# Editing a minibinder against UPF0102 protein THIX_20807

The starting design was a 93-residue minibinder that sat with its second and third helices against UPF0102 protein THIX_20807, from Burkholderiales. All structures and outcomes described here were computed, and none was measured in an experiment.

Target sequence: MEDVGDMRQDPAKAATRPPGQVGALAEDAAWNYLQRQGLQLVERNYRVRGGEIDIIARDSKGPLVFVEVRARASAAFGGASASVDARKRARILLAARHYLMRFPGEMACRFDVVAIEGGQLHWIRDAFDADG

Starting binder: SKEIKKIRKLISKLSDEEKDKLKDYKGLLSVIFPFFVQNYTDNNPKPITKKDFEKFFERFLKEVGDDLSPFQIKILKKLFKVKEKNFMKQQKQ

Modelled complex:
């Protein structure tokens, strides 16, 4: 289950996303920001059955960093920085567990959020742990 | 500026709810715009063109703008064109 097949979609379909999913423009913005902060890209748009991770990166200090990107026009409906809901956390954790199976031992990791809302970008390090 | 005054007049025709929604989309656009430009220039040898900005704005609307009215989209597009114009002026210096 390590390498989910190529999930690339045609540009028109990728540009039309269901509510609650971040678009490619917001992901590109988040990655550009994180790269300038010193993170190194491992993979983007990792998907498995039942889960997904927007950005997988490495901190220069060693851990894998699993990043959820949130971008919402309206902050009035709970805001992007309010929390990653439990269902979304479960999907991220599932994908992270699948990704980590490729390493022979324990791999240090953390879960971050990049929230774009209210005319600002916020990088929230260690936004949640594996227990939720 | 004269363009901004025109845009403010159009905005004044919106309800408070419509203004708040437009403000949120304007905010999101303002955050994404400089990263789009930086990413484009880092990965492309040729300068950004007006067509590239048109494609960017169309993608932005498709990804985030499905609950805006045509009138709100018109206003947002005018705001975007001001930002594009200002960028293109600064790029030439």
């Amino acid at each position: 289950m390590e390498d989910v097949g190529d999930m690339r979609q045609d540009p028109a379909k990728a540009a039309t996303r269901p509510p609650g999913q971040v678009g490619a423009l917001a992901e590109d913005a988040a990655w550009n920001y994180l790269q300038r902060q010193g993170l190194q890209l491992v993979e983007r748009n990792y998907r498995v059955r039942g889960g997904e991770i927007d950005i997988i990166a490495r901190d220069s200090k060693g851990p894998l960093v699993f990043v959820e990107v949130r971008a919402r026009a309206s902050a009035a409906f709970g805001g992007a920085s309010a929390s990653v809901d439990a269902r979304k956390r479960a999907r991220i954790l599932l994908a992270a567990r699948h990704y980590l199976m490729r390493f022979p031992g324990e791999m240090a990791c953390r879960f971050d959020v990049v929230a774009i809302e209210g005319g600002q970008l916020h990088w929230i390090r260690d936004a949640f742990d594996a227990d939720g | 500026s004269k363009e901004i005054k025109k845009i403010r007049k159009l905005i004044s025709k919106l309800s408070d709810e419509e203004k708040d929604k437009l403000k949120d989309y304007k905010g999101l656009l303002s955050v994404i715009f400089p990263f789009f430009v930086q990413n484009y220039t880092d990965n492309n040898p040729k300068p950004i063109t007006k067509k590239d900005f048109e494609k960017f704005f169309e993608r932005f609307l498709k990804e985030v703008g499905d609950d805006l009215s045509p009138f709100q989209i018109k206003i947002l597009k005018k705001l975007f064109k001001v930002k594009e114009k200002n960028f293109m002026k600064q790029q030439k210096q």

Along binder helix 2, Asp24, Tyr25 and Leu28 gathered around a target loop at Ala73, while Val31 lay against the target strands carrying Ile116 and Gln120. Further on, binder Ile32, Phe35 and Gln38 followed a target helix from Ala26 to Arg36. Binder helix 3 met the beginning of that helix, placing Phe56, Arg59 and Glu63 around target Leu25.

## Design 1: Lys62Leu

Lys62, in binder helix 3, had no persistent contact with the target. Changing it to leucine was predicted to be neutral, so the starting design remained the running best. The leucine found no partner on the target either, which probably explains why losing the charge mattered so little.

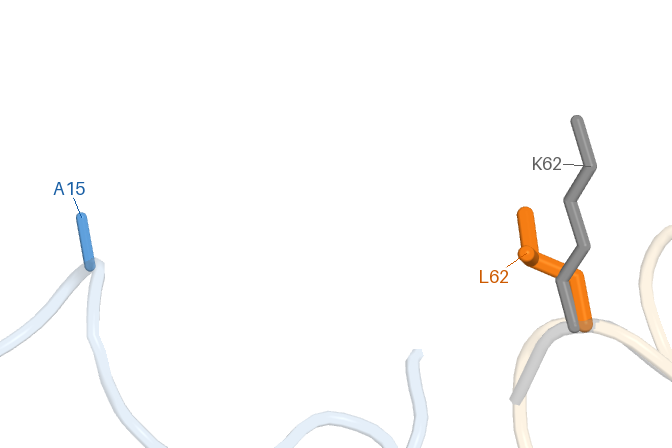
Binder edit Lys62Leu, with the old side chain in gray, the new one in orange and target Ala15 in blue. Here and below, any dashes link polar atoms that lie close in one sampled model; the text follows the consensus of the predictions, so the two can differ.

## Design 2: Glu63Val

Binder Glu63 rested against target Gly23 and Leu25 and hydrogen-bonded to the backbone of Ala24 and Leu25. Valine here was computed to be strongly unfavorable and was dropped.

The variant could not be placed reliably on the target. The first turn of a helix exposes backbone NH groups that suit a carboxylate, so the glutamate probably capped the target helix. A short, nonpolar valine cannot do that.

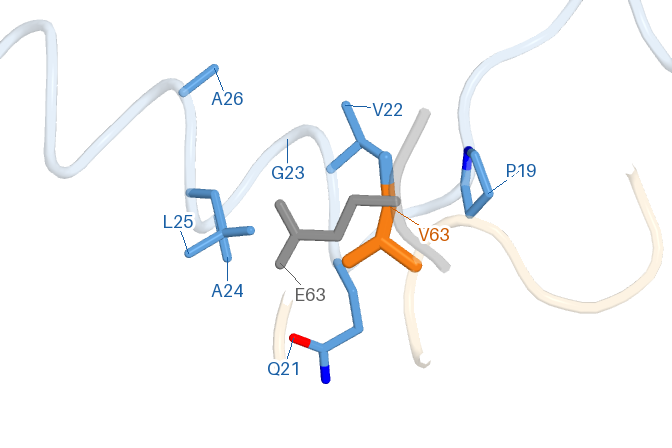
Binder edit Glu63Val, with target residues including Gly23, Ala24 and Leu25.

## Design 3: Leu28Ile and Phe60His

Leu28 in binder helix 2 contacted target Ala73 and Ile116, while Phe60 in binder helix 3 only grazed target Leu25. The double edit underperformed badly in silico, and neither change was kept.

No dependable bound arrangement emerged. Isoleucine branches close to the backbone and may have fitted poorly, or histidine may have been too polar for its surroundings. This design could not separate the two effects.

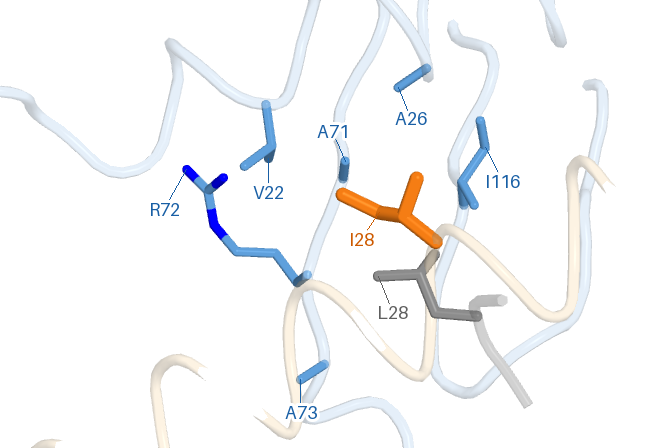
Binder edit Leu28Ile, with target residues including Val22, Ala73 and Ile116.

## Design 4: Asp24Gly

Asp24, early in binder helix 2, lay against target Ala73 and Ser74. With glycine in its place, the modelled interaction got much stronger, and this design became the running best.

Gly24 only brushed target Ala73, Ser74 and Ala75, so the gain probably came from removing something costly. The aspartate may have crowded the loop, or held a charge partly out of water with no partner to compensate.

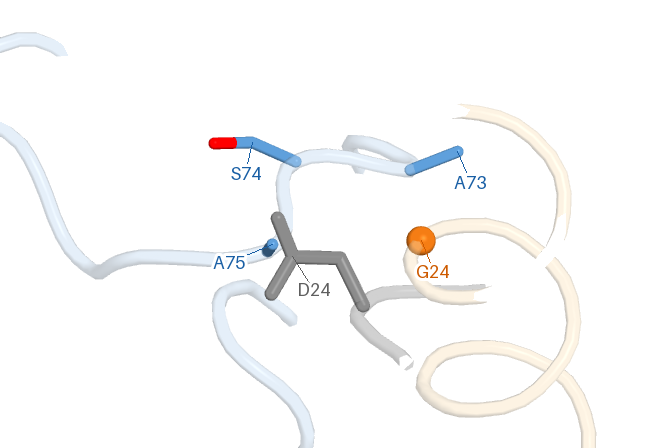
Binder edit Asp24Gly beside target Ala73, Ser74 and Ala75.

## Design 5: Leu28Met

Binder Leu28, still touching target Ala73 and Ile116, was changed to methionine. The edit was predicted to be tolerated, without a gain, and was not carried forward.

Met28 contacted target Val22, Ala71, Arg72 and Ala73 but no longer Ile116, and binder Glu63 lost its packing against target Leu25. The flexible side chain seems to have traded one set of contacts for another of similar worth.

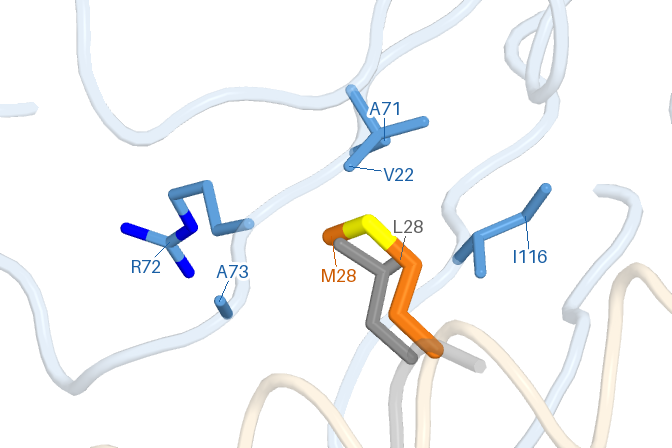
Binder edit Leu28Met among target Val22, Ala71, Arg72, Ala73 and Ile116.

## Design 6: Phe35His

Phe35, in binder helix 2, sat among target Ala29, Asn32, Tyr33 and Leu121. Histidine was predicted to be beneficial and joined Gly24 in the running best.

His35 gave up target Leu121, kept the other partners and hydrogen-bonded to target Asn32. Binder Gln38 also gained a hydrogen bond to that asparagine, and binder Val31 took up the contact with Leu121. A smaller ring with polar nitrogens likely suited this partly polar face of the target helix.

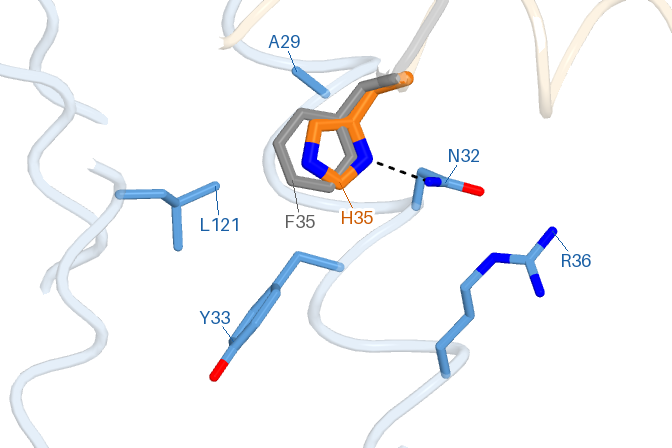
Binder edit Phe35His, with target Ala29, Asn32, Tyr33, Arg36 and Leu121.

## Design 7: Asp67Glu and Pro70Lys

Neither Asp67, in a binder loop, nor Pro70, in binder helix 4, touched the target consistently. Together the edits were computed to be favorable, and both entered the running best.

Glu67 reached target Pro19 and binder Glu63 gained contact with target Val22, while Lys70 formed no lasting contact. The longer acid may have extended the interface, or replacing proline may have steadied helix 4. Neither edit was tried alone, so neither can take the credit.

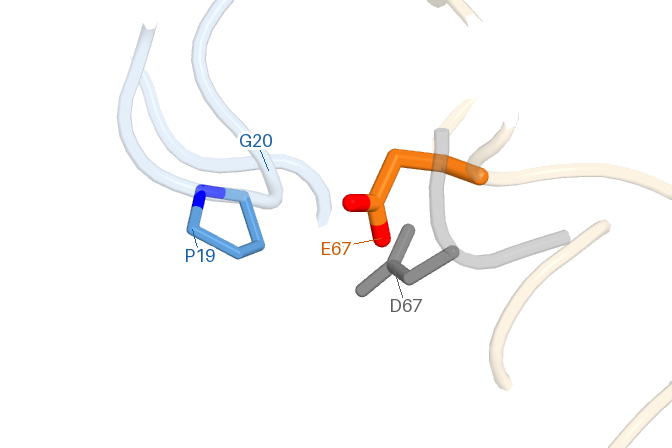
Binder edit Asp67Glu near target Pro19 and Gly20.

## Design 8: Phe36Asn

Phe36, in binder helix 2, had no regular partner on the target. Asparagine was predicted to be highly damaging and was discarded.

Asn36 did hydrogen-bond to the backbone of target Leu25, and binder Ile32 reached target Ala29. Binder His35 gained a bond to target Arg36 and, through its own backbone, one to Asn32. However, its earlier contacts with target Asn32 disappeared, as did the bond from binder Gln38. Phe36 may have supported the binder's core and so held its neighbors in position.

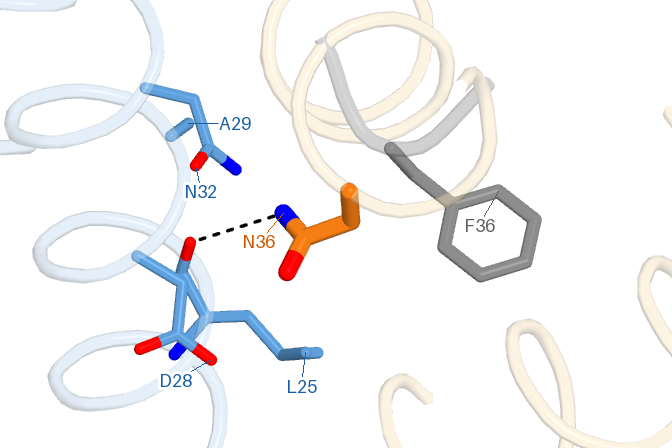
Binder edit Phe36Asn, with target Leu25, Asp28, Ala29 and Asn32.

## Design 9: Val31Met

Binder Val31 nestled against target Ile116, Gly119, Gln120 and Leu121. With methionine, the modelled interaction got much weaker, so valine stayed.

Met31 touched the same residues, and binder Leu28 even gained a backbone-to-backbone hydrogen bond with target Gly118. The contacts therefore did not explain the loss, although the longer side chain may have been strained in a space suited to valine.

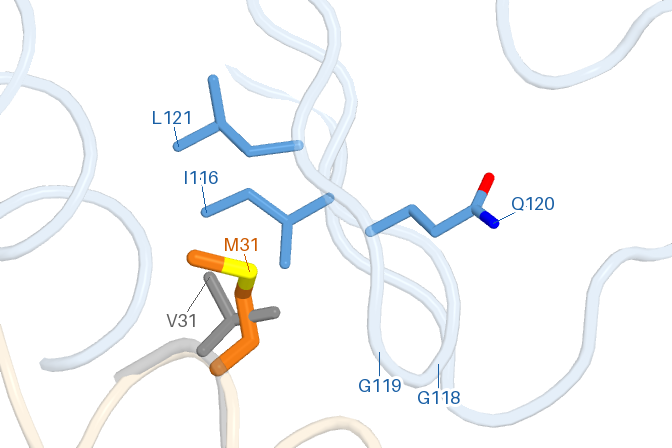
Binder edit Val31Met, with target Ile116 and Gly118 through Leu121.

## Design 10: Leu29Phe

Leu29 lay in binder helix 2 without engaging the target. Phenylalanine was predicted to be neutral, leaving the running best unchanged. The ring also stayed out of the interface, suggesting that this position had room for extra bulk but nothing to gain from it.

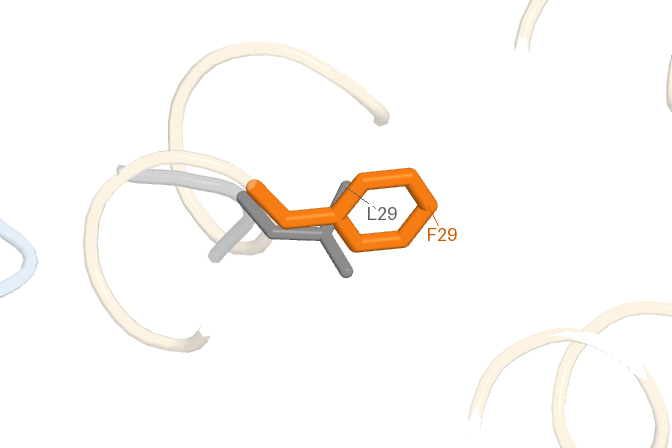
Binder edit Leu29Phe, with no target residue close enough to be drawn.

## Design 11: Ile4Glu

Ile4, in binder helix 1, made no sustained target contact. The glutamate variant performed about as well as the running best in silico and was not adopted. Glu4 was likewise away from the target, and water near the end of the chain may have accommodated its charge.

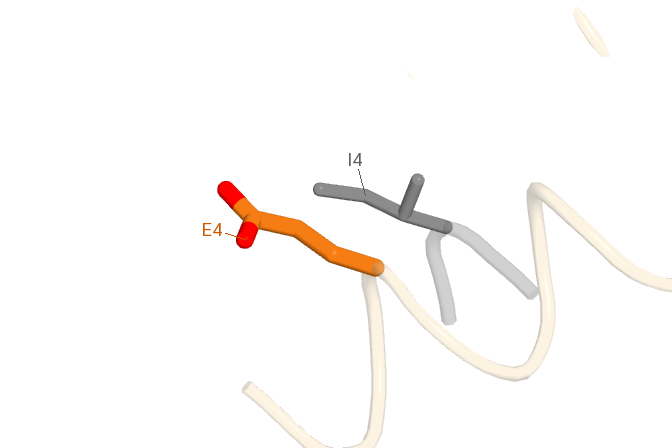
Binder edit Ile4Glu, with no target residue near enough to show.

## Design 12: Phe60Lys

In the running best, binder Phe60 now leaned on target Val22 and Leu25. Lysine was predicted to be severely deleterious and was rejected.

The variant had no reliable placement on the target. A charge probably could not replace the ring against these nonpolar side chains. Design 3, which put polar histidine here, fitted the same reading, though it also changed binder Leu28.

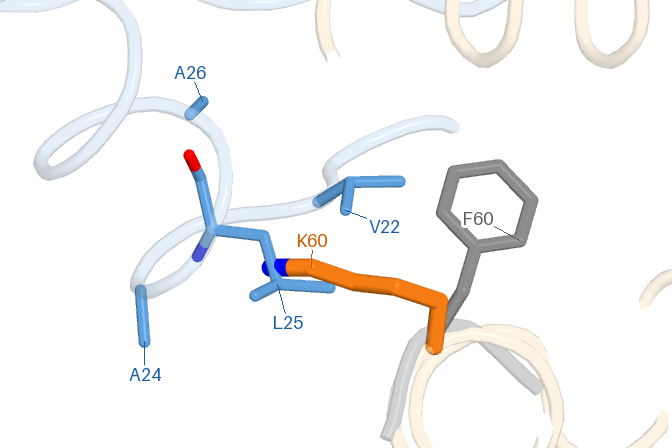
Binder edit Phe60Lys, overlaid on the earlier design's pose, with target Val22, Ala24, Leu25 and Ala26.

## Design 13: Asp42Asn

Asp42, late in binder helix 2, formed a salt bridge with target Arg36. Its uncharged counterpart, asparagine, was predicted to be tolerated, and the running best stood.

Asn42 lost the bridge and only skimmed target Asn32. The ion pair apparently contributed little, as is common where water competes for both charges.

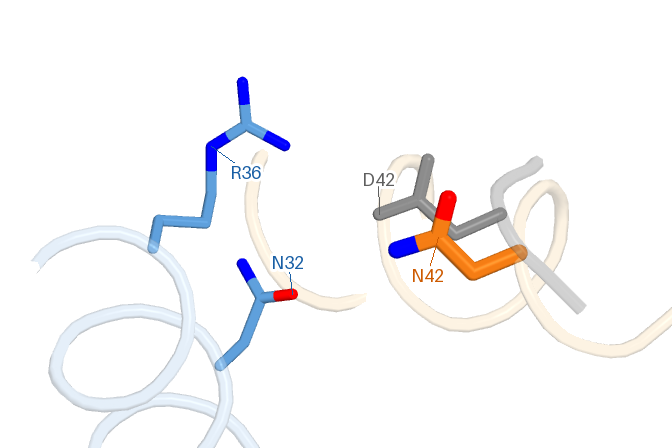
Binder edit Asp42Asn, with target Asn32 and Arg36.

## Design 14: His35Gln and Gln38Leu

Binder His35 contacted target Ala29, Asn32 and Tyr33, binder Gln38 lay against target Arg36, and both hydrogen-bonded to target Asn32. The paired edits were predicted to be neutral and were not retained.

Gln35 still touched target Ala29 and Tyr33, and it hydrogen-bonded to Asn32 and the Tyr33 backbone. Leu38 stayed against target Arg36 without the former hydrogen bond. Binder Ile32 and Asn39 picked up target Ala29 and Asn32, respectively. Glutamine plausibly filled histidine's polar role, although opposing effects of the two edits could have cancelled.

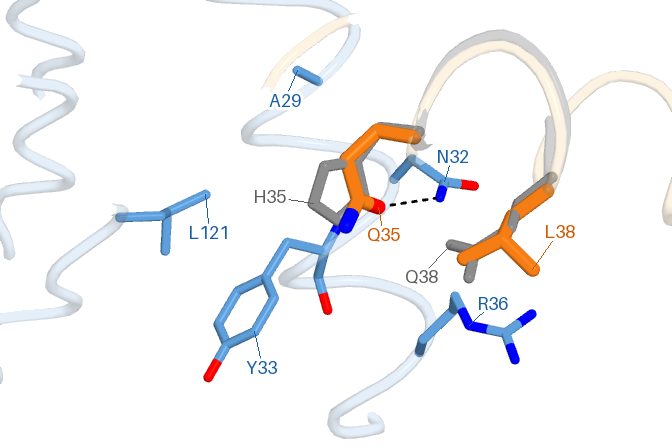
Binder edits His35Gln and Gln38Leu, with target residues including Ala29, Asn32, Tyr33 and Arg36.

## Design 15: Tyr25Asn

Tyr25, in binder helix 2, spanned target loop residues Val22 and Ala73. Asparagine was computed to be unfavorable, so tyrosine remained.

Asn25 scarcely reached target Ala73, and the binder shifted. Its Asn39 gained contact with target Asn32, but its Phe60 left target Val22 and its Asp42 lost the bridge to target Arg36. A large ring was probably needed to fill the space between the two loops.

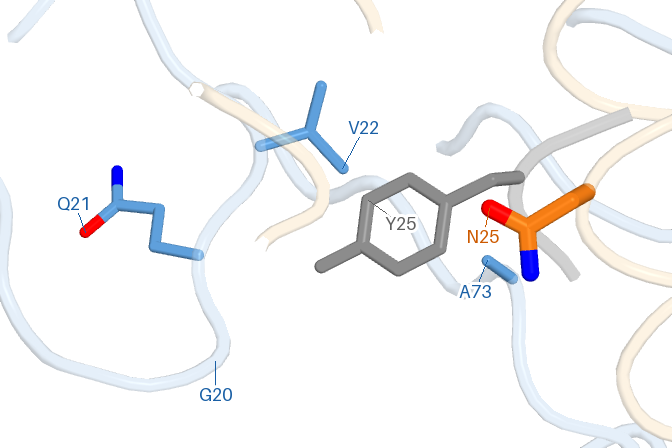
Binder edit Tyr25Asn, with target Gly20, Gln21, Val22 and Ala73.

## Design 16: Tyr25Trp

The same binder tyrosine, against target Val22 and Ala73, was changed to tryptophan. This was predicted to be neutral, and the running best was unchanged.

Trp25 kept both partners and added target Gly20, while binder Phe60 lost target Val22. Together with the asparagine result, this suggested that aromatic bulk helped here and that tyrosine already supplied enough.

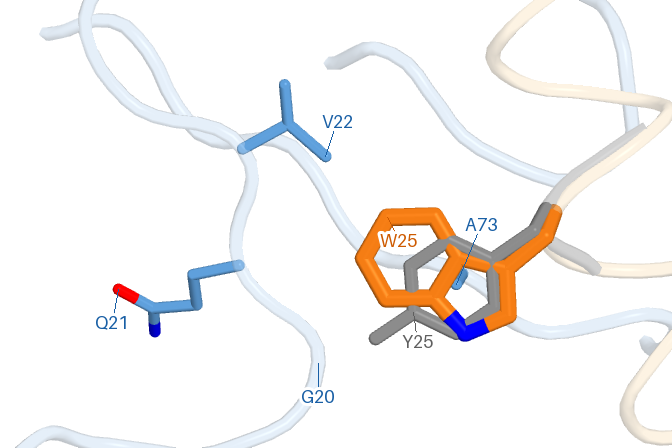
Binder edit Tyr25Trp, with target Gly20, Gln21, Val22 and Ala73.

## The overall best and what the target wants

Design 7 was the overall best. It carried Asp24Gly, Phe35His, Asp67Glu and Pro70Lys, and it far outperformed the starting design in silico.

Final binder: SKEIKKIRKLISKLSDEEKDKLKGYKGLLSVIFPHFVQNYTDNNPKPITKKDFEKFFERFLKEVGDELSKFQIKILKKLFKVKEKNFMKQQKQ

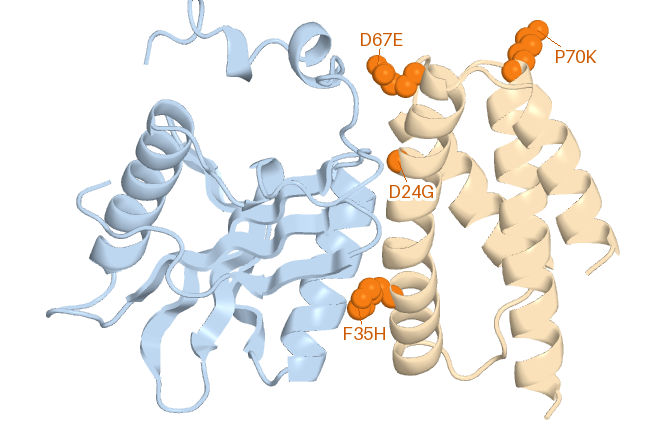
The final complex, with the target in pale blue, the binder in pale orange and side chains that differ from the start as orange spheres.

At the beginning of the target helix, the predictions favor a glutamate at binder position 63, hydrogen-bonded to the backbone of target Gly23, Ala24 and Leu25. Beside it they favor a nonpolar ring at position 60, covering target Val22 and Leu25. Binder Ile32, Phe56 and Arg59 also surrounded Leu25, with Arg59 bridging to target Asp28, but these were never edited.

Along binder helix 2, the predictions favor glycine over aspartate at 24, an aromatic at 25, leucine or methionine at 28, and a compact valine at 31. At 35 they favor a side chain that can hydrogen-bond to target Asn32, such as histidine. Binder Glu67 and Lys70 are supported only as a pair, and the salt bridge from Asp42 appears dispensable.

The modelled results argue against losing the carboxylate at binder position 63, putting a charge at 60, shrinking 25 or lengthening 31. They also argue against a small polar replacement for binder Phe36, which mattered even without a lasting contact of its own with the target.